# Mutating a minibinder against a VapC45 PIN-like protein

The surface this binder covers is a proline-rich loop near the target's N-terminus, together with a neighbouring patch around two helix ends. The target is a VapC45 PIN-like domain-containing protein from Pseudonocardiaceae, and the binder is a 74-residue, three-helix miniprotein. Every structure and outcome here is a computer prediction, with nothing measured in the lab.

Target sequence: MKNLPSSPKNTESASKPSEPPHACSWAAPPEFYLDENAVTRSVRRFLTNLGYTCHTPPEVFGTRAESLGAADTEWLGRIAGTGWVVLNRDAKIMERPDELAAYRSAKVHMFYLPGEATRDLLLHLVETNLTNIITLSADRTPDVWKITRHGVERFVVRKRRR

Starting binder: QGVDAEPLIAFIRSGKEPDAKEIVEENLKKHERVAKRFKEALEKGNVSDNVIKLLLQAAEAARQYKYVLDVVNS

Predicted structure:
């Protein structure tokens, strides 16, 4: 959250005097970022049919041609600060130091779908877990999650320490 | 997902964020769009019963934001 103007004024709300109300009190619906080649057109269409905005690599790079072959650090850099909810399949971002650093700088929510799931399973997982995805993404502190047949679980992000 | 109206009314009235009312108005429109699209999809049979809860949450959020604005503007 970018700080709303800090004021010495005290409020009687549940918030601390210098903080805005809890994010859920006035948050916009989430906006998604996804690559259709990774998570399919069916997932994108499902979300847009429900009224959610979905952003894609061609949009953030300007053209599809410019987005092809873009490194993960490049698209993470372009979506940094947006607060978008990323749907992805390649968890290798969390294992590679440069990509993990780019993710941490981007401040976006990240949800991983199974890498070997069929198209129908991917759609099913998104549909059945959408309530949880929206709820978890309302937190102002971004985190990394994986979506499985058993629900949404926190993804353990490898520490960059050595 | 719920909107807690009383803290939000107090925050708007506090003046800490001079644009707070406009932000709430913009977010209301976004929630109303989601609620409308959910309703349309449900009426066409394009949405499973598993996501009906999301329609109700979006409609309730919109209702609460409208209540907040009605109170602040009165």
């Amino acid at each position: 959250m970018k700080n709303l103007p800090s004021s010495p004024k005290n409020t009687e709300s549940a918030s601390k005097p210098s903080e805005p109300p809890h994010a859920c009190s006035w948050a916009a619906p989430p906006e998604f970022y996804l690559d259709e080649n990774a998570v399919t057109r069916s997932v994108r269409r499902f979300l847009t049919n429900l009224g959610y905005t979905c952003h894609t690599p061609p949009e953030v790079f300007g053209t599809r041609a410019e987005s092809l072959g873009a490194a993960d650090t490049e698209w993470l850099g372009r979506i940094a600060g947006t607060g978008w909810v990323v749907l992805n399949r390649d968890a290798k971002i969390m294992e590679r130091p440069d990509e993990l650093a780019a993710y941490r700088s981007a401040k976006v929510h990240m949800f991983y779908l199974p890498g070997e799931a069929t198209r129908d399973l991917l759609l099913h997982l998104v549909e059945t877990n959408l309530t949880n995805i929206i709820t978890l993404s309302a937190d102002r502190t971004p985190d990394v999650w994986k979506i499985t047949r058993h629900g949404v679980e926190r993804f353990v992000v490898r520490k960059r320490r050595r | 997902q719920g909107v807690d109206a009383e803290p939000l009314i107090a925050f708007i009235r506090s003046g800490k964020e001079p644009d707070a009312k406009e932000i709430v108005e913009e977010n209301l429109k976004k929630h109303e769009r989601v609620a409308k699209r959910f309703k349309e999809a449900l009426e066409k049979g394009n949405v499973s019963d598993n996501v009906i809860k999301l329609l109700l949450q979006a409609a309730e959020a919109a209702r609460q934001y409208k209540y907040v604005l009605d109170v602040v503007n009165s």

At the start, the binder gathers around target W26, runs its second helix past target P29, L50 and Y52, and rests its third on target L130, T131 and I134. Each variant carries one mutation in the binder and is compared with the best design so far.

## K30→R

Problem: Binder K30, in helix 2, packs against target P29. What happens with arginine, another positive residue?

Solution: The variant is predicted to bind worse, and its position on the target becomes uncertain. The charge is unchanged, so the shape of the side chain may matter.

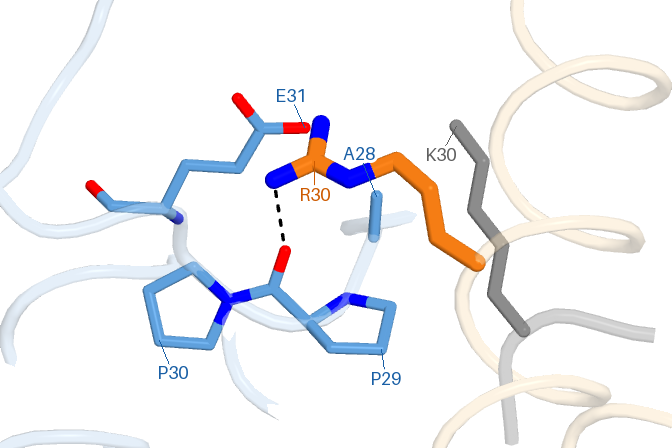
K30→R near target P29 and E31, with the old side chain gray, the new one orange and target residues blue. Only one of the repeated predictions is pictured each time, with dashes for its possible hydrogen bonds; the description keeps to bonds found in a majority of the models.

## F11→P

Problem: Binder F11, in helix 1, lies against target L4 and W26. How does proline fare here?

Solution: It is predicted to impair binding, and no reliable pose emerges. Proline removes the aromatic surface and cannot donate a helical backbone hydrogen bond; either could be responsible.

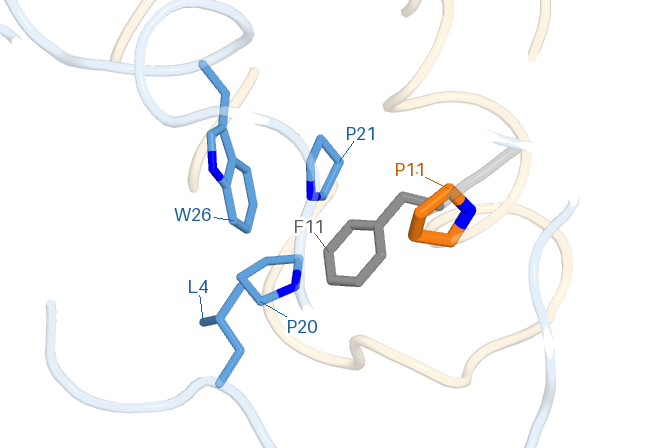
F11→P overlaid on the earlier pose, near target L4, P20, P21 and W26.

## K16→I

Problem: Binder K16 sits in a loop, without a consistent target contact. What does isoleucine do there?

Solution: This variant ranks worse and cannot be placed with confidence. The contacts offer no explanation, though a branched, hydrophobic residue may suit the loop poorly.

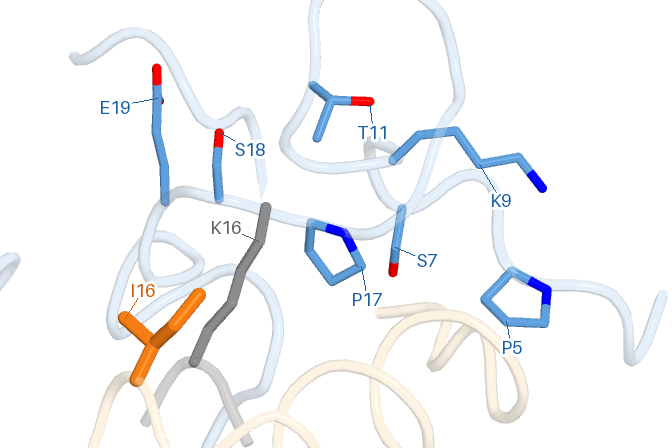
K16→I with nearby target residues, including P17, S18 and E19.

## Y65→W

Problem: Binder Y65, in helix 3, packs against target S25 and W26 and hydrogen-bonds to the backbone of target W26 and A27. What about a larger aromatic?

Solution: Predicted binding is about the same, so tyrosine stays. In a shifted pose, the tryptophan bonds to the backbone of target S25 and W26 and packs against target W26 and A27. Binder L8, F11 and V51 also reach target P21, E19 and F46, respectively. Either hydrogen-bonding aromatic seems adequate.

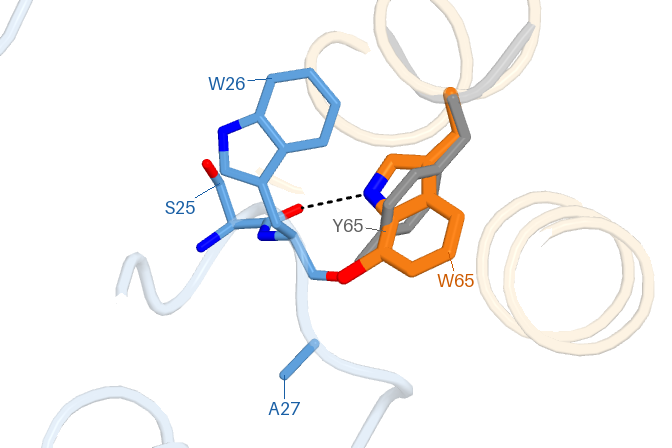
Y65→W beside target S25, W26 and A27, with the old binder overlaid on the new pose.

## K30→M

Problem: Binder K30 still rests on target P29. How does methionine, similarly long but uncharged, compare?

Solution: The mutation is expected to hurt, and the binding pose is unresolved. Taken with the arginine result, this suggests that neither a flexible chain nor a positive charge is sufficient.

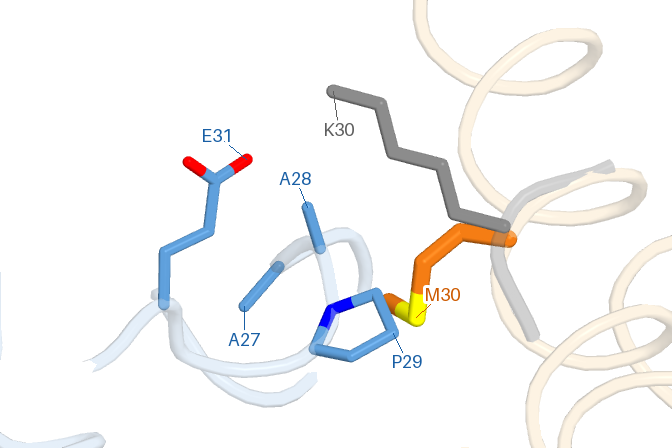
K30→M overlaid on the earlier pose, near target A27, A28, P29 and E31.

## G2→M

Problem: Binder G2, in the N-terminal loop, only grazes target C24. What follows from giving it methionine's side chain?

Solution: The variant is predicted to bind better and becomes the best design so far. The pose shifts, but the methionine finds no lasting partner, so its contacts do not explain the gain.

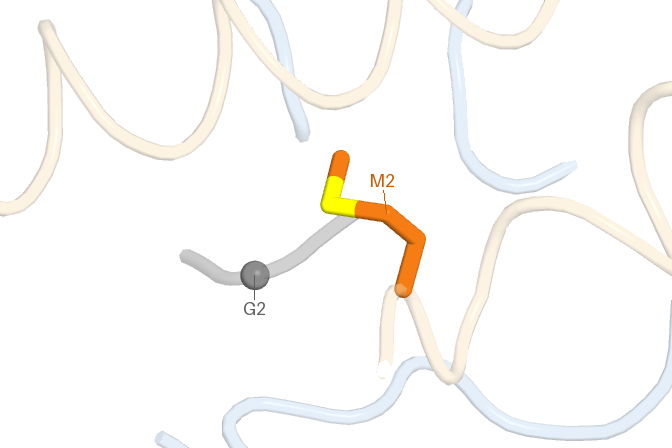
G2→M with the old binder overlaid on the new pose and no target residue close enough to draw.

## H31→F

Problem: Binder H31, in helix 2, hydrogen-bonds to the backbone of target A27 and packs against target P29. What if its ring becomes phenylalanine's?

Solution: This is predicted to improve binding greatly, and it is carried forward alongside G2→M. Binder F31 covers target A27, A28 and P29, whose small nonpolar side chains plausibly suit a hydrophobic ring. As the pose shifts, binder N27 picks up a bond to the target A27 backbone, while binder P7 meets target A23 and binder A20 meets target W26.

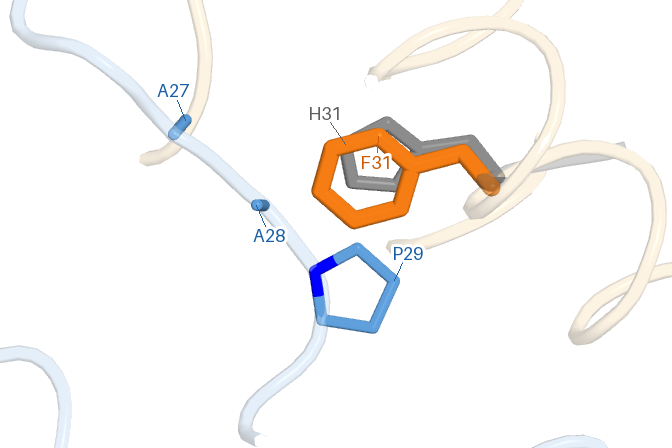
H31→F beside target A27, A28 and P29.

## F38→H

Problem: Farther along helix 2, binder F38 packs against target L50 and Y52. How does the reverse exchange, phenylalanine to histidine, play out?

Solution: The variant ranks far better and joins the two retained mutations. Histidine preserves the packing and adds a hydrogen bond to the target L50 backbone. Backbone carbonyls are often exposed where a helix ends, which probably favors a ring that can donate a hydrogen bond.

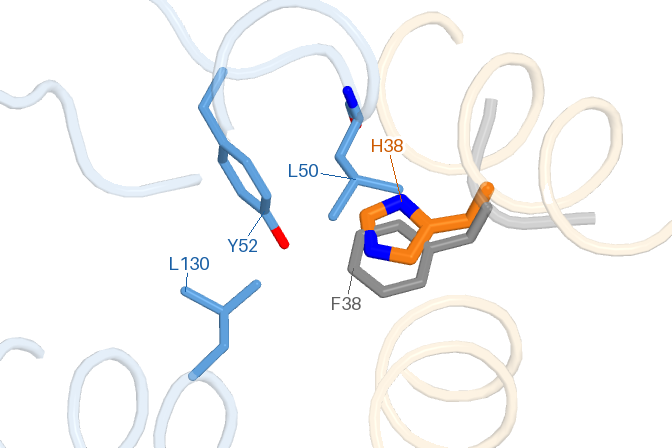
F38→H beside target L50, Y52 and L130.

## E17→L

Problem: Binder loop residue E17 touches target P17 and hydrogen-bonds to the target S18 backbone. What changes with leucine?

Solution: The swap is predicted to be harmless but no better, and is not kept. Leucine packs against target W26 instead, and binder I23 loses touch with target P17. The new packing may offset the lost contacts.

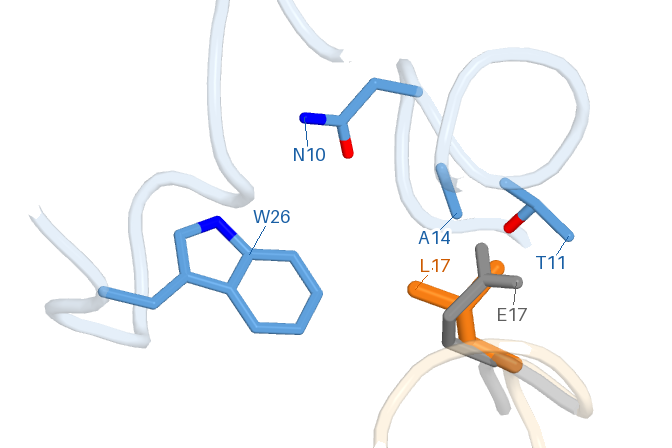
E17→L near target N10, T11, A14 and W26, with the old binder overlaid on the new pose.

## R37→K

Problem: Binder R37, in helix 2, bonds to the target T48 backbone and lies across target N49, L50 and G51. How does lysine compare?

Solution: The two rank about equally, and arginine remains. Lysine keeps the packing without the hydrogen bond, suggesting that this bond contributes little.

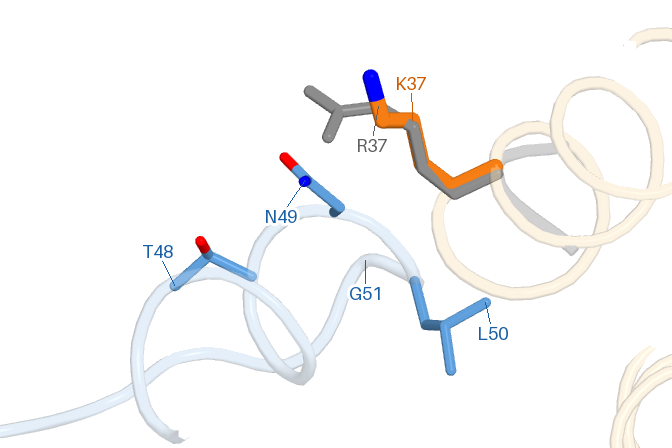
R37→K beside target T48, N49, L50 and G51.

## V24→D

Problem: Binder V24, in helix 2, just brushes target W26. What does aspartate do in its place?

Solution: It is predicted to impair binding severely. The aspartate has no stable contact, and the pose shifts. Binder L8 and F11 leave target W26, and binder E17 leaves target P17. New contacts, including binder F31 with target W26 and binder F11 with target R140, apparently cannot compensate. A charge may disrupt the nonpolar surroundings of the target's tryptophan.

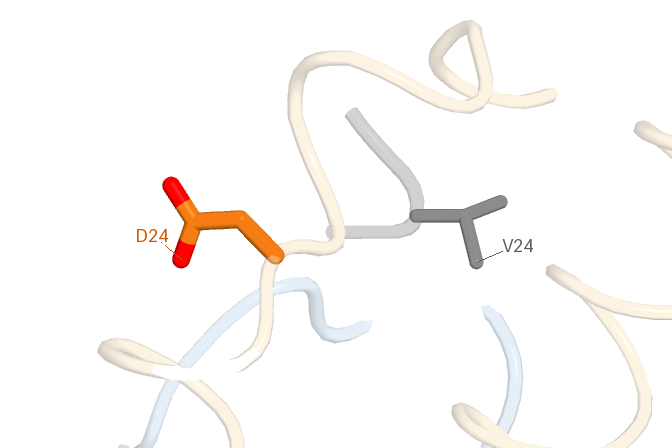
V24→D with the old binder overlaid on the new pose and no target residue close enough to draw.

## K30→I

Problem: In the best design so far, binder K30 both packs against target P29 and forms a salt bridge with target E31. What happens with isoleucine?

Solution: The variant is predicted to bind far worse. Isoleucine packs against target W26 and P29, but the salt bridge disappears, and the shifted binder loses contacts with target P17 and S18. Since arginine also ranks worse in the starting design, lysine's particular combination of shape and charge probably matters.

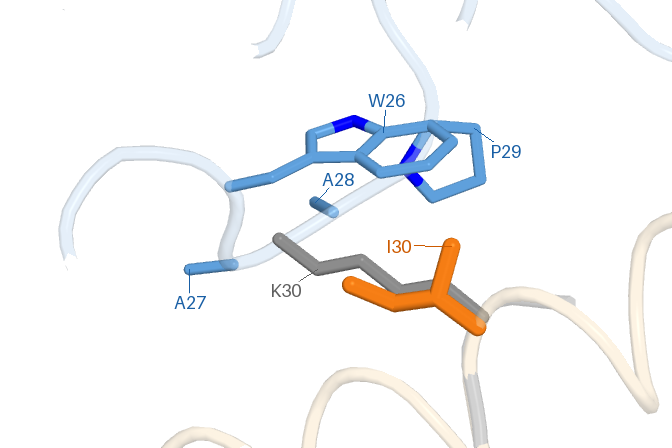
K30→I near target W26, A27, A28 and P29, with the old binder overlaid on the new pose.

## F11→Y

Problem: Binder F11 now lies against target S18, P20, P21 and W26. What difference does tyrosine's hydroxyl make?

Solution: Predicted binding hardly changes, so phenylalanine stays. Tyrosine still packs against target P20, P21 and W26, and hydrogen-bonds to target S18 and the target E19 backbone. Binder P7 also reaches target C24. The ring seems to do the main work, perhaps because the new bonds merely replace bonds to water.

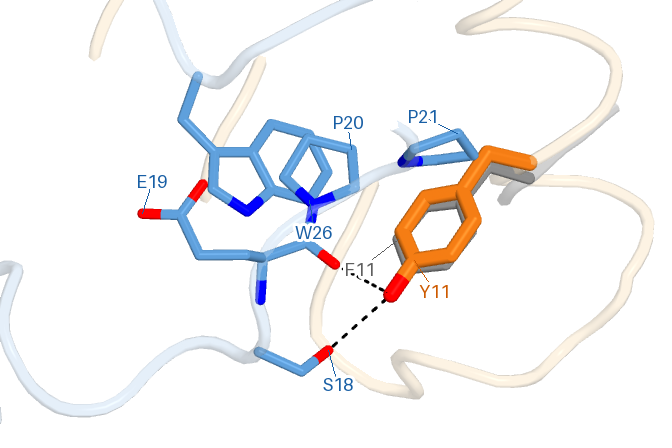
F11→Y beside target S18, E19, P20, P21 and W26.

## K16→N

Problem: Binder K16 now makes glancing contact with target S18. How does asparagine fare in this loop?

Solution: It ranks about level and is not adopted. Asparagine also skims target S18, while binder E17 and I23 lose their contacts with the target P17–S18 stretch, which therefore look dispensable. This position may accept polar residues more readily than isoleucine, though the two mutations are made in different designs.

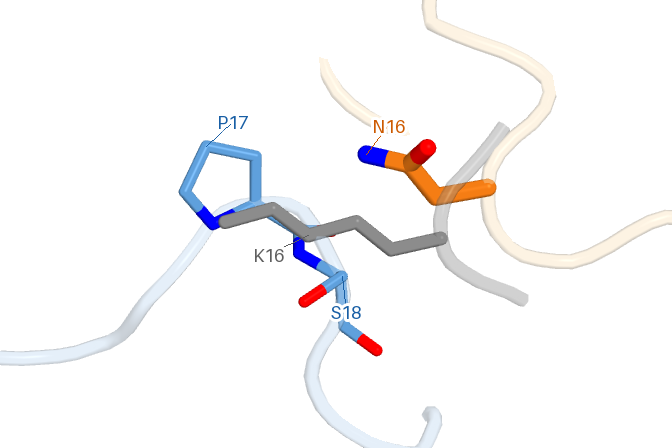
K16→N beside target P17 and S18.

## V24→R

Problem: Binder V24 remains at the edge of target W26. What about a long, positive arginine?

Solution: This is expected to hurt badly, and the model gives no trustworthy placement. With both charges disfavored, the position probably needs something compact and nonpolar, despite valine's slight contact with the target.

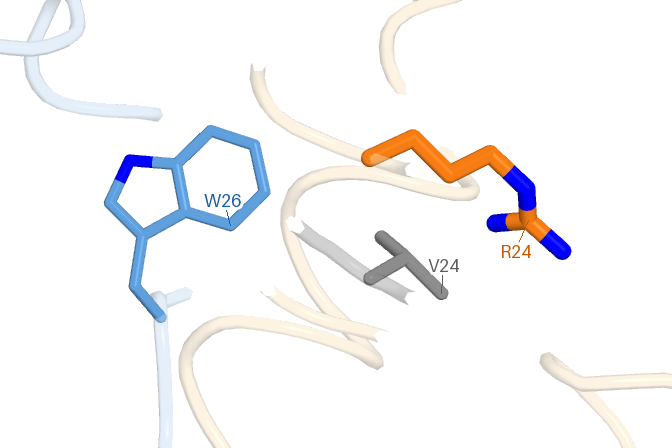
V24→R overlaid on the earlier pose, near target W26.

## D4→N

Problem: Binder D4, in the N-terminal loop, lightly touches target A23 and C24. What is the effect of neutral asparagine?

Solution: The mutation is predicted to be harmless, with no gain, and is left out. The same light contacts persist, and binder F11 also touches target E19. The negative charge appears unimportant.

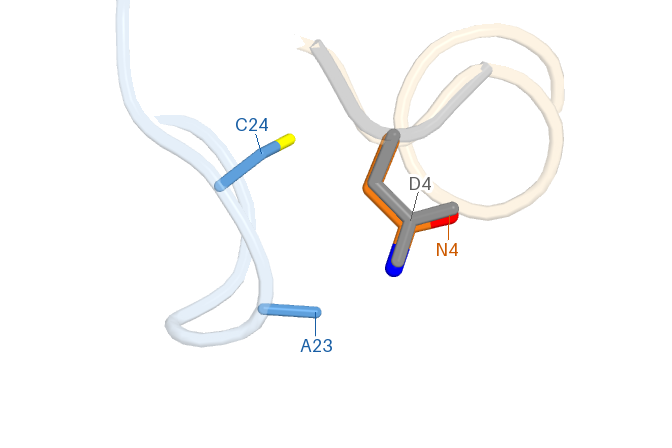
D4→N beside target A23 and C24.

## The final design

The best design overall is G2→M/H31→F/F38→H. It ranks far better than the start and has a confidently predicted interface, in which the backbone of binder M2 now hydrogen-bonds to target S25.

Final binder: QMVDAEPLIAFIRSGKEPDAKEIVEENLKKFERVAKRHKEALEKGNVSDNVIKLLLQAAEAARQYKYVLDVVNS

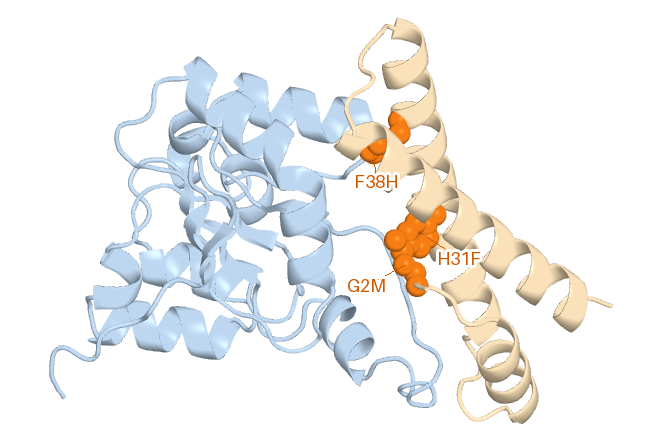
The final complex, with the target pale blue, the binder pale orange and the mutated side chains as orange spheres.

## What this target wants

The predictions favor nonpolar cover for target W26, supplied by binder L8, F11, A20 and I23, with valine close by at binder position 24. Either phenylalanine or tyrosine serves at binder position 11.

Binder helix 2 carries the largest predicted gains: a hydrophobic ring at position 31 over target A27–P29, and histidine at position 38, packing against target L50 and Y52 while bonding to the backbone. Lysine is preferred at binder position 30, beside target P29 and E31, whereas binder position 37 accepts lysine or arginine. Binder position 65 accommodates tyrosine or tryptophan against the target loop's backbone. Methionine is favored over glycine at binder position 2, for unclear reasons. Binder N27, R33, V34 and L54 complete the interface, but no variant tests them.

In the binder, the predictions argue against charge at position 24, proline at 11, isoleucine at 16, and arginine, methionine or isoleucine at 30.